# Nanobody swaps against an EthD domain protein

The target is an EthD domain-containing protein from Actinomycetes.

Target sequence: MYRIVVNYHHPEDPQAFLEYYRTTHAPLAKNLSGLSNYTWGVAESLDGSQPPYFVSAVLDWPSKEAALADLGSAEGQAASADMANFAQAGASMYALDLETVV

Starting nanobody, numbered sequentially along its chain: EVQLVESGGGVVQPGRSLRLSCAASGFTLSDYWTHWVRQAPGKGLEWIGNIDYDGSKNYNPSLKSLVTISRDDSTNTLYLQMNSLRAEDTAIYYCARWDIFGSPDYEIRFYWGKGTLVTVSS

The predicted pose of the binder on its target:
């Protein structure tokens, strides 16, 4: 299982970010045909402090090859371009080759 | 310093063709994914397409029949050919470089030109 994590920095207008992400970006990005799973959530620190990121998105594929095929596709490039419409504060991205414990 | 400078915009009549240029400096185009995007008045950014390190191209499916992206490595210049232009193609057109993977700090970075205005009007 191959995972990509996208961590979005805190935006100037969190409500506008969430509305756009929920209604436009997530529906667009879910069109990646190789996805096994796609979830996102508003970050929360366990101690109540402000977390280092506002939202994390987690996308899973059966393999690294499937993930790279989706990222290089027209659909993947369009989804990446859409980040400019809501992620003006920036984001980080990294990948994991998952080992399953349970 | 990474710089992207678009040119070739202007006023054109519907049905005509136009070729936009993007002069890149501070980096080699063939080392990065480089993109064309546009923004129509009052709209969000719309991705047109890109060209990969090896010259492979991807296009927005809704624009695929109307546009062609090319790159001249000897002049470090990216091109957008647009055909059969319509009023809805009126927009500011940008070239861009995206650093998504391989960035040392894992931060996603976009580098944009200032854009070139294309107005399709009779």
């Amino acid at each position: 299982m191959y995972r990509i994590v996208v961590n979005y920095h805190h935006p100037e207008d969190p409500q506008a970010f969430l509305e756009y992400y929920r209604t436009t970006h997530a529906p667009l990005a879910k069109n990646l045909s190789g996805l096994s799973n796609y979830t996102w959530g508003v970050a929360e620190s366990l101690d109540g402090s402000q977390p280092p990121y506002f939202v994390s998105a987690v996308l899973d594929w059966p393999s690294k090859e499937a993930a790279l095929a989706d990222l290089g596709s027209a659909e993947g490039q369009a989804a990446s371009a859409d980040m400019a419409n809501f992620a003006q504060a920036g984001a980080s991205m990294y990948a994991l080759d998952l080992e399953t414990v349970v | 310093e990474v710089q992207l400078v678009e040119s070739g915009g202007g006023v054109v009549q519907p049905g005509r063709s136009l070729r936009l240029s993007c002069a890149a400096s501070g980096f080699t185009l063939s080392d990065y994914w480089t993109h064309w995007v546009r923004q129509a008045p009052g709209k969000g950014l719309e991705w047109i397409g890109n060209i990969d390190y090896d010259g492979s191209k991807n296009y927005n499916p809704s624009l695929k029949s109307l546009v062609t992206i090319s790159r001249d490595d000897s002049t470090n210049t990216l091109y957008l050919q647009m055909n059969s232009l319509r009023a809805e193609d009126t927009a500011i057109y940008y070239c861009a470089r995206w650093d998504i993977f391989g960035s040392p700090d894992y931060e996603i970075r976009f580098y944009w030109g200032k854009g070139t205005l294309v107005t399709v009007s009779s």

Every structure and outcome here reflects a computed view of the interface, with nothing measured in a lab.

## The target's strand edge and the binder's CDR2

Q: Would Y106→G in the binder's CDR3 change predicted binding relative to the starting design?

A: Essentially no, so the start remains the incumbent. Glycine gives up the tyrosine's contact with target Y94 but keeps the backbone hydrogen bond to target M93, suggesting that the ring is dispensable.

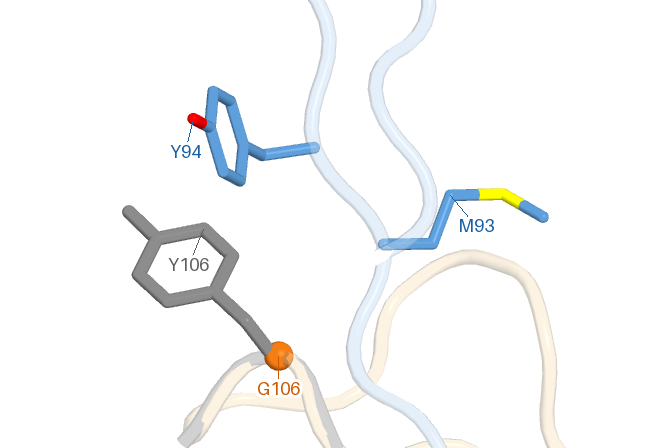
Y106→G beside target M93 and Y94, with the old side chain gray, the new one orange and target residues blue. Dashes in these pictures mark polar contacts in a single prediction; the text goes by what most predictions agree on, which may be fewer bonds.

Q: What does D52→K in CDR2 do to predicted affinity?

A: It raises it, and this variant becomes the incumbent. Aspartate has no lasting target contact, whereas the longer lysine can donate a hydrogen bond and reaches the backbone of target G72.

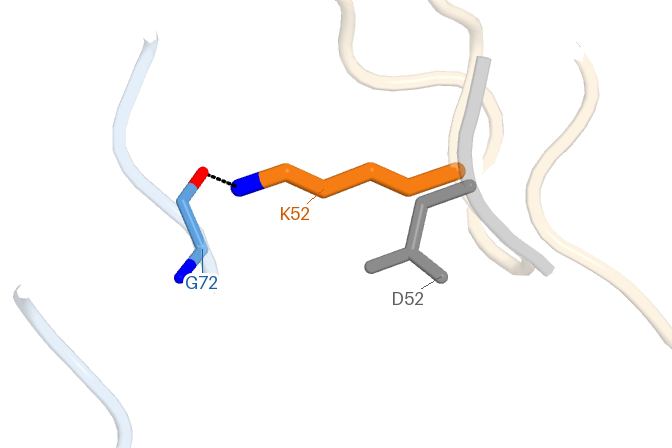
D52→K beside target G72.

Q: True or false: N58→Y in CDR2 would cost some binding.

A: True, and the predicted loss is large. Asparagine hydrogen-bonds to the backbone of target G72 and rests against A74. Tyrosine only grazes both, probably because its bulky ring cannot sit where the compact amide does.

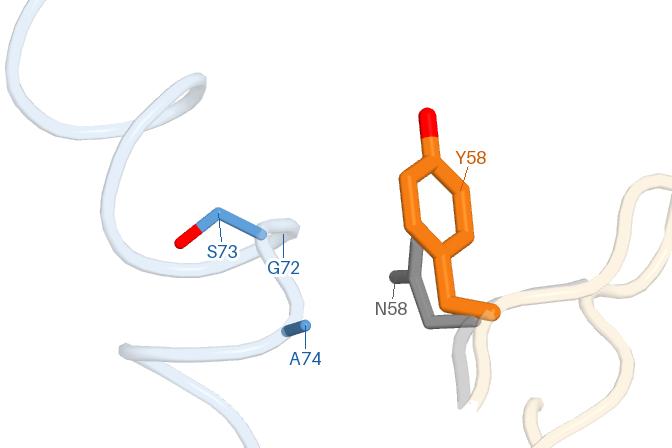
N58→Y beside target G72, S73 and A74.

## CDR3 against the target's helix and strands

Q: Does W98→F + Y106→G in CDR3 help, hurt or make no difference?

A: It helps predicted binding, and both swaps join the incumbent. Binder position 98 still touches target A81, and 106 still bonds to target M93. Since Y106→G alone is neutral, phenylalanine is the likelier cause, perhaps fitting the helix better than tryptophan.

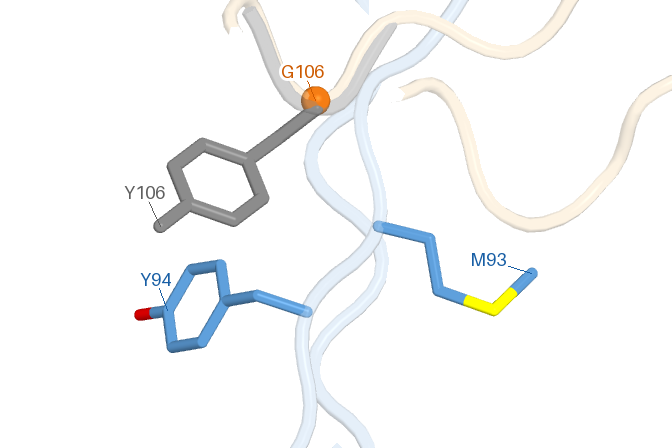
Y106→G beside target M93 and Y94.

Q: Would F98→Y tighten or loosen the binder's grip?

A: It is predicted to loosen it greatly. The ring still meets target A81, but binder F101 loses contact with target M93. The added hydroxyl may be hard to bury here without a hydrogen-bond partner.

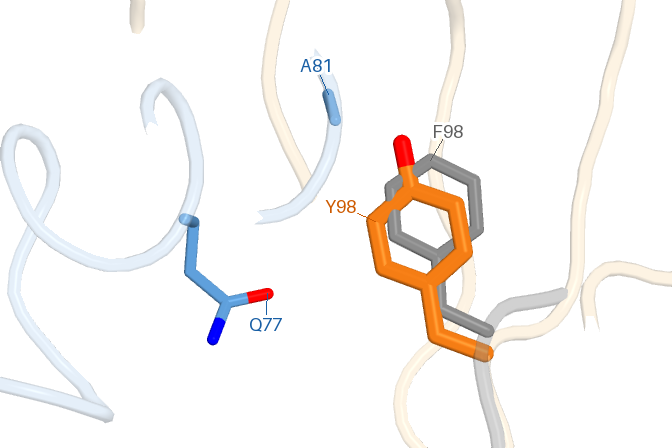
F98→Y beside target Q77 and A81.

Q: Would F98→V leave the nanobody binding any differently from the incumbent?

A: Yes, far more weakly in the prediction. Valine loses the contact with target A81, and a new one between binder N50 and target Q77 does not compensate. Though hydrophobic, valine seems too short to replace the ring.

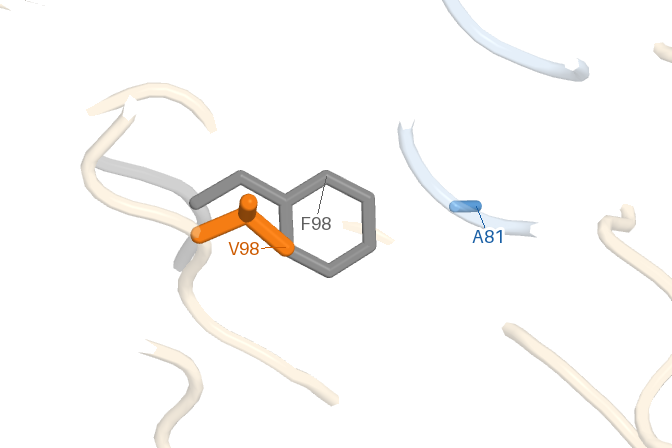
F98→V beside target A81.

Q: What does E107→P in CDR3 do to affinity?

A: It lowers predicted affinity sharply. Glutamate hydrogen-bonds to target H9 and lies against H9 and S92, while the proline variant cannot be placed reliably. Proline removes the carboxylate and constrains the backbone, and either could matter.

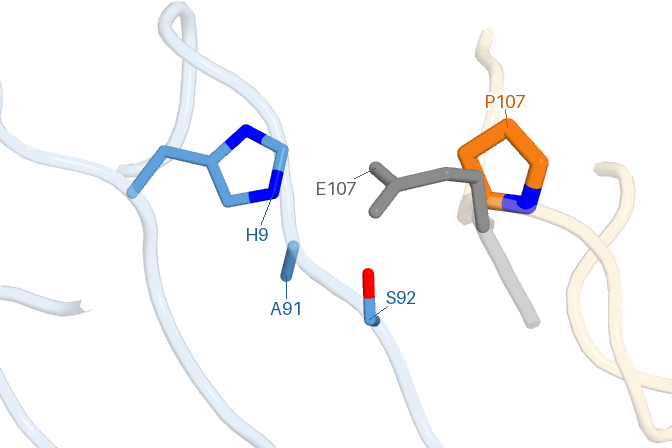
E107→P beside target H9, A91 and S92.

Q: True or false: K52→Q + F98→R would weaken the binder's hold.

A: True, predicted binding falls steeply. Glutamine loses the hydrogen bond to target G72 and only brushes it. Arginine keeps the contact with target A81 and adds hydrogen bonds to S80, but puts a charge where a nonpolar ring was. Either swap could be responsible.

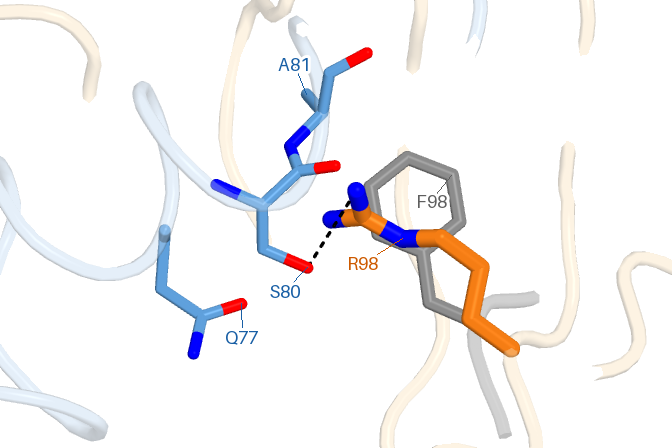
F98→R beside target Q77, S80 and A81.

Q: How does G106→N in CDR3 rate: helpful, harmful or neutral?

A: Neutral for predicted binding, so the incumbent keeps glycine. The backbone bond to target M93 persists, as expected of a bond that needs no side chain. Binder F101 loses its contact with M93 at no evident cost.

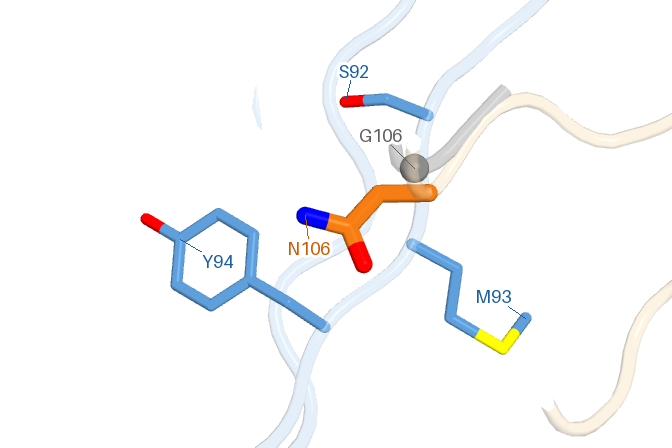
G106→N beside target S92, M93 and Y94.

Q: Would I108→V in CDR3 tighten or loosen the predicted grip?

A: Likely neither, and isoleucine stays. Valine loses contact with target S92 but still touches M83, A91 and M93 and keeps the backbone bond to A91. Binder F101 also picks up target I4. A slightly smaller branched side chain appears sufficient.

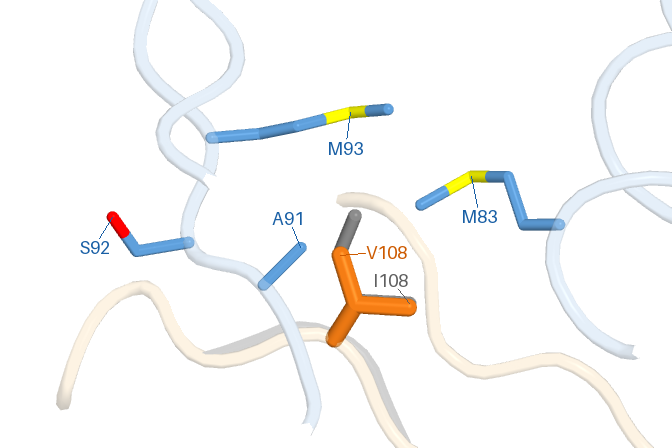
I108→V beside target M83, A91, S92 and M93.

Q: Would I100→F + E107→D in CDR3 make any difference to binding?

A: Yes, it is predicted to be much weaker. Phenylalanine touches target S80 as well as M93. The shorter aspartate keeps the hydrogen bond to target H9 but stops packing against H9 and S92, and binder F101 leaves target L71. Neither swap can be blamed alone.

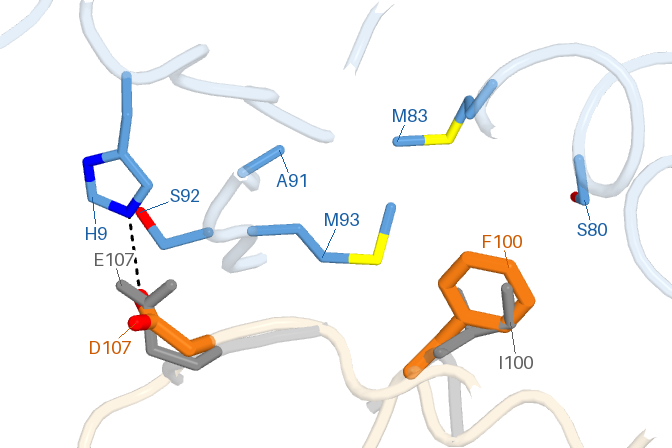
I100→F + E107→D beside target H9, S80, M83, A91, S92 and M93.

## Around target G72 and M93

Q: What does Y53→D in CDR2 do to predicted affinity?

A: It raises it, and the swap enters the incumbent. Neither residue makes a sustained contact with the target, so the contacts do not explain the gain.

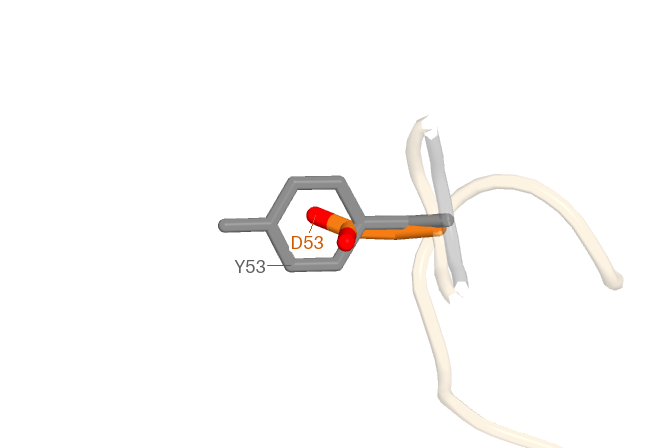
Y53→D, with no target residue near enough to be drawn.

Q: True or false: G106→Y in CDR3 would cost some binding.

A: False, predicted binding is retained, and the incumbent stands. Tyrosine regains target Y94 and keeps the backbone bond to M93. Elsewhere, binder E107 settles against target H9 while binder I100 leaves target S80. Again, the side chain at 106 seems to matter little.

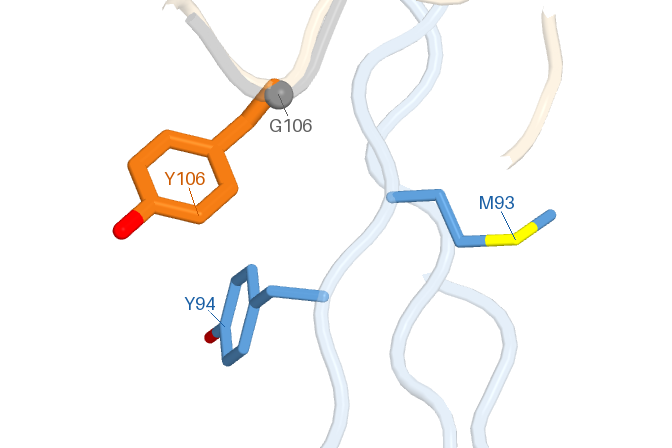
G106→Y beside target M93 and Y94.

Q: Is K52→P in CDR2 helpful, harmful or neutral?

A: Very harmful to predicted binding. Proline loses lysine's hydrogen bond and packing with target G72, and binder H35 loses both kinds of contact with target Q77. Proline cannot donate a hydrogen bond, and its rigidity may also disturb neighbouring residues.

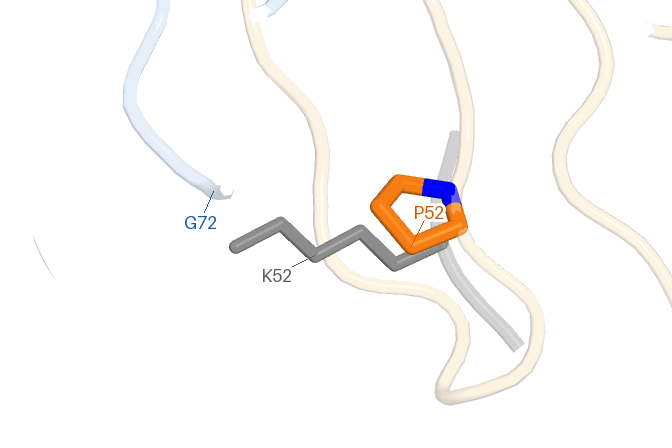
K52→P beside target G72.

Q: Would N58→I + F110→M, in CDR2 and CDR3, tighten or loosen the grip?

A: The modelled grip loosens. Isoleucine touches target S73 and A74 but cannot make asparagine's bond to G72, while methionine keeps phenylalanine's contact with target M83. Binder H35 also loses target Q77, and binder K52 stops packing against G72. The lost hydrogen bonds are plausible causes, but neither swap is tested alone.

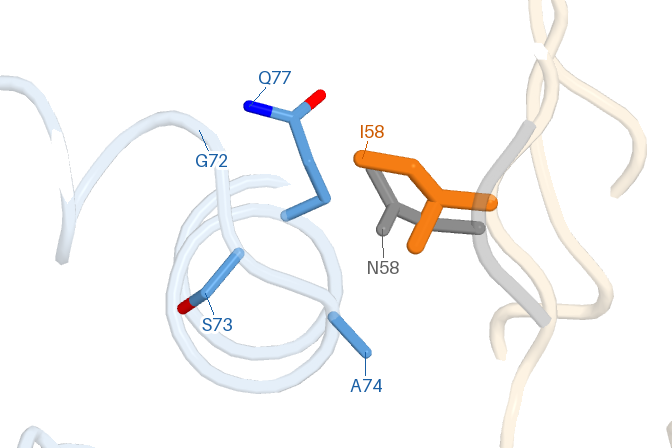
N58→I beside target G72, S73, A74 and Q77.

## The hydrophobic side chains of CDR3

Q: Would F101→Y leave the nanobody binding any differently from the incumbent?

A: No, predicted binding is about the same, and phenylalanine stays. Both rings lean on target L71, so this site apparently has room for a hydroxyl, unlike binder position 98.

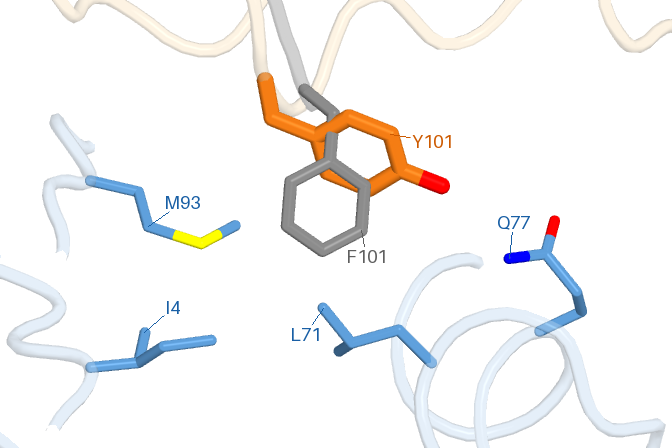
F101→Y beside target I4, L71, Q77 and M93.

Q: What does F98→W + I108→V do to the binder's predicted affinity?

A: It lowers it. Tryptophan touches target S80 as well as A81, valine preserves isoleucine's contacts, and binder N58 gains target S73. Because I108→V alone is neutral in an earlier incumbent, the larger ring is the likelier cause, despite touching more of the helix.

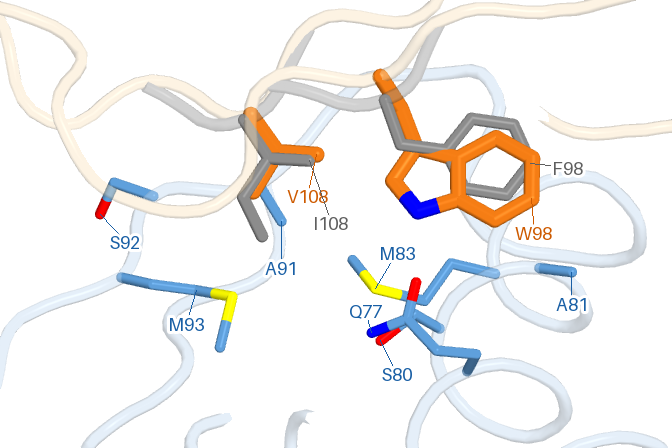
F98→W + I108→V beside target Q77, S80, A81, M83, A91, S92 and M93.

Q: True or false: I108→P would cost the nanobody some binding.

A: True, the predicted cost is heavy. Isoleucine nestles against target M83, A91 and M93 and pairs with the backbone of A91, whereas the proline variant has no dependable bound structure. Proline lacks a backbone NH, which may prevent that pairing.

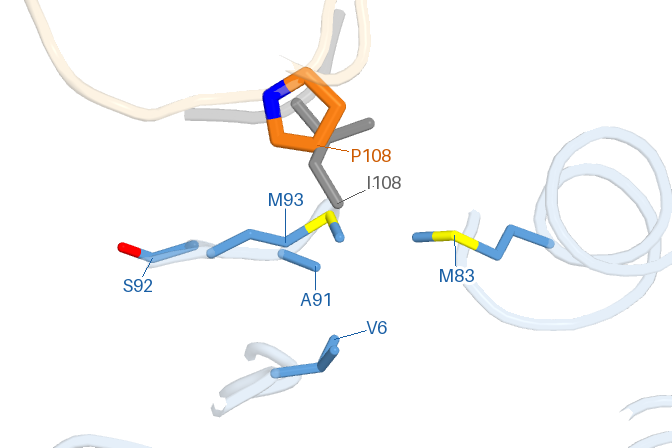
I108→P beside target V6, M83, A91, S92 and M93.

## The interface as a whole

The best variant carries D52→K + Y53→D + W98→F + Y106→G. It is predicted to bind far better than the start, with a confidently modelled interface.

Its sequence: EVQLVESGGGVVQPGRSLRLSCAASGFTLSDYWTHWVRQAPGKGLEWIGNIKDDGSKNYNPSLKSLVTISRDDSTNTLYLQMNSLRAEDTAIYYCARFDIFGSPDGEIRFYWGKGTLVTVSS

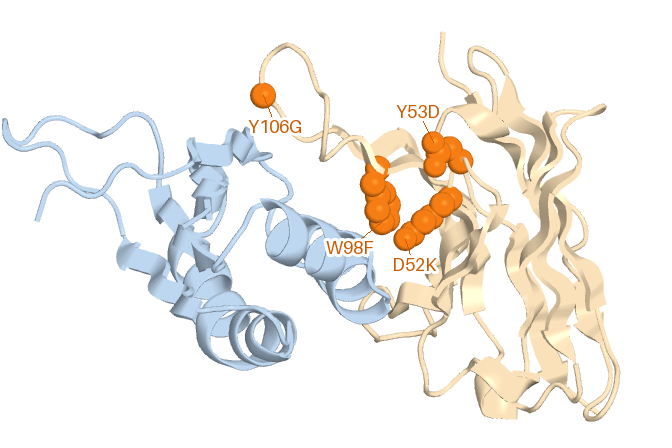
The whole final complex, with the target pale blue, the binder pale orange and side chains that differ from the start as orange spheres.

Along the target's strands, the predictions favor a CDR3 whose backbone pairs with M93 and A91 through binder positions 106 and 108. Glycine, tyrosine and asparagine all serve at 106, while 108 suits isoleucine or valine. Between them, glutamate at 107 reaches target H9. Binder I100 lies against target S80 and M93, and either phenylalanine or tyrosine at 101 covers target L71.

On the helical surface, they favor phenylalanine at binder position 98 against target A81, and the hydrogen-bond donors lysine at 52 and asparagine at 58 facing the backbone of target G72. Aspartate is preferred to tyrosine at binder position 53, for reasons unclear. Binder W33, H35, L45, W47, N50, F110 and W112 also meet this surface, though no variant isolates their contributions.

The predictions argue against proline at binder positions 52, 107 and 108, tyrosine at 58, and a smaller, larger or more polar replacement for phenylalanine at 98.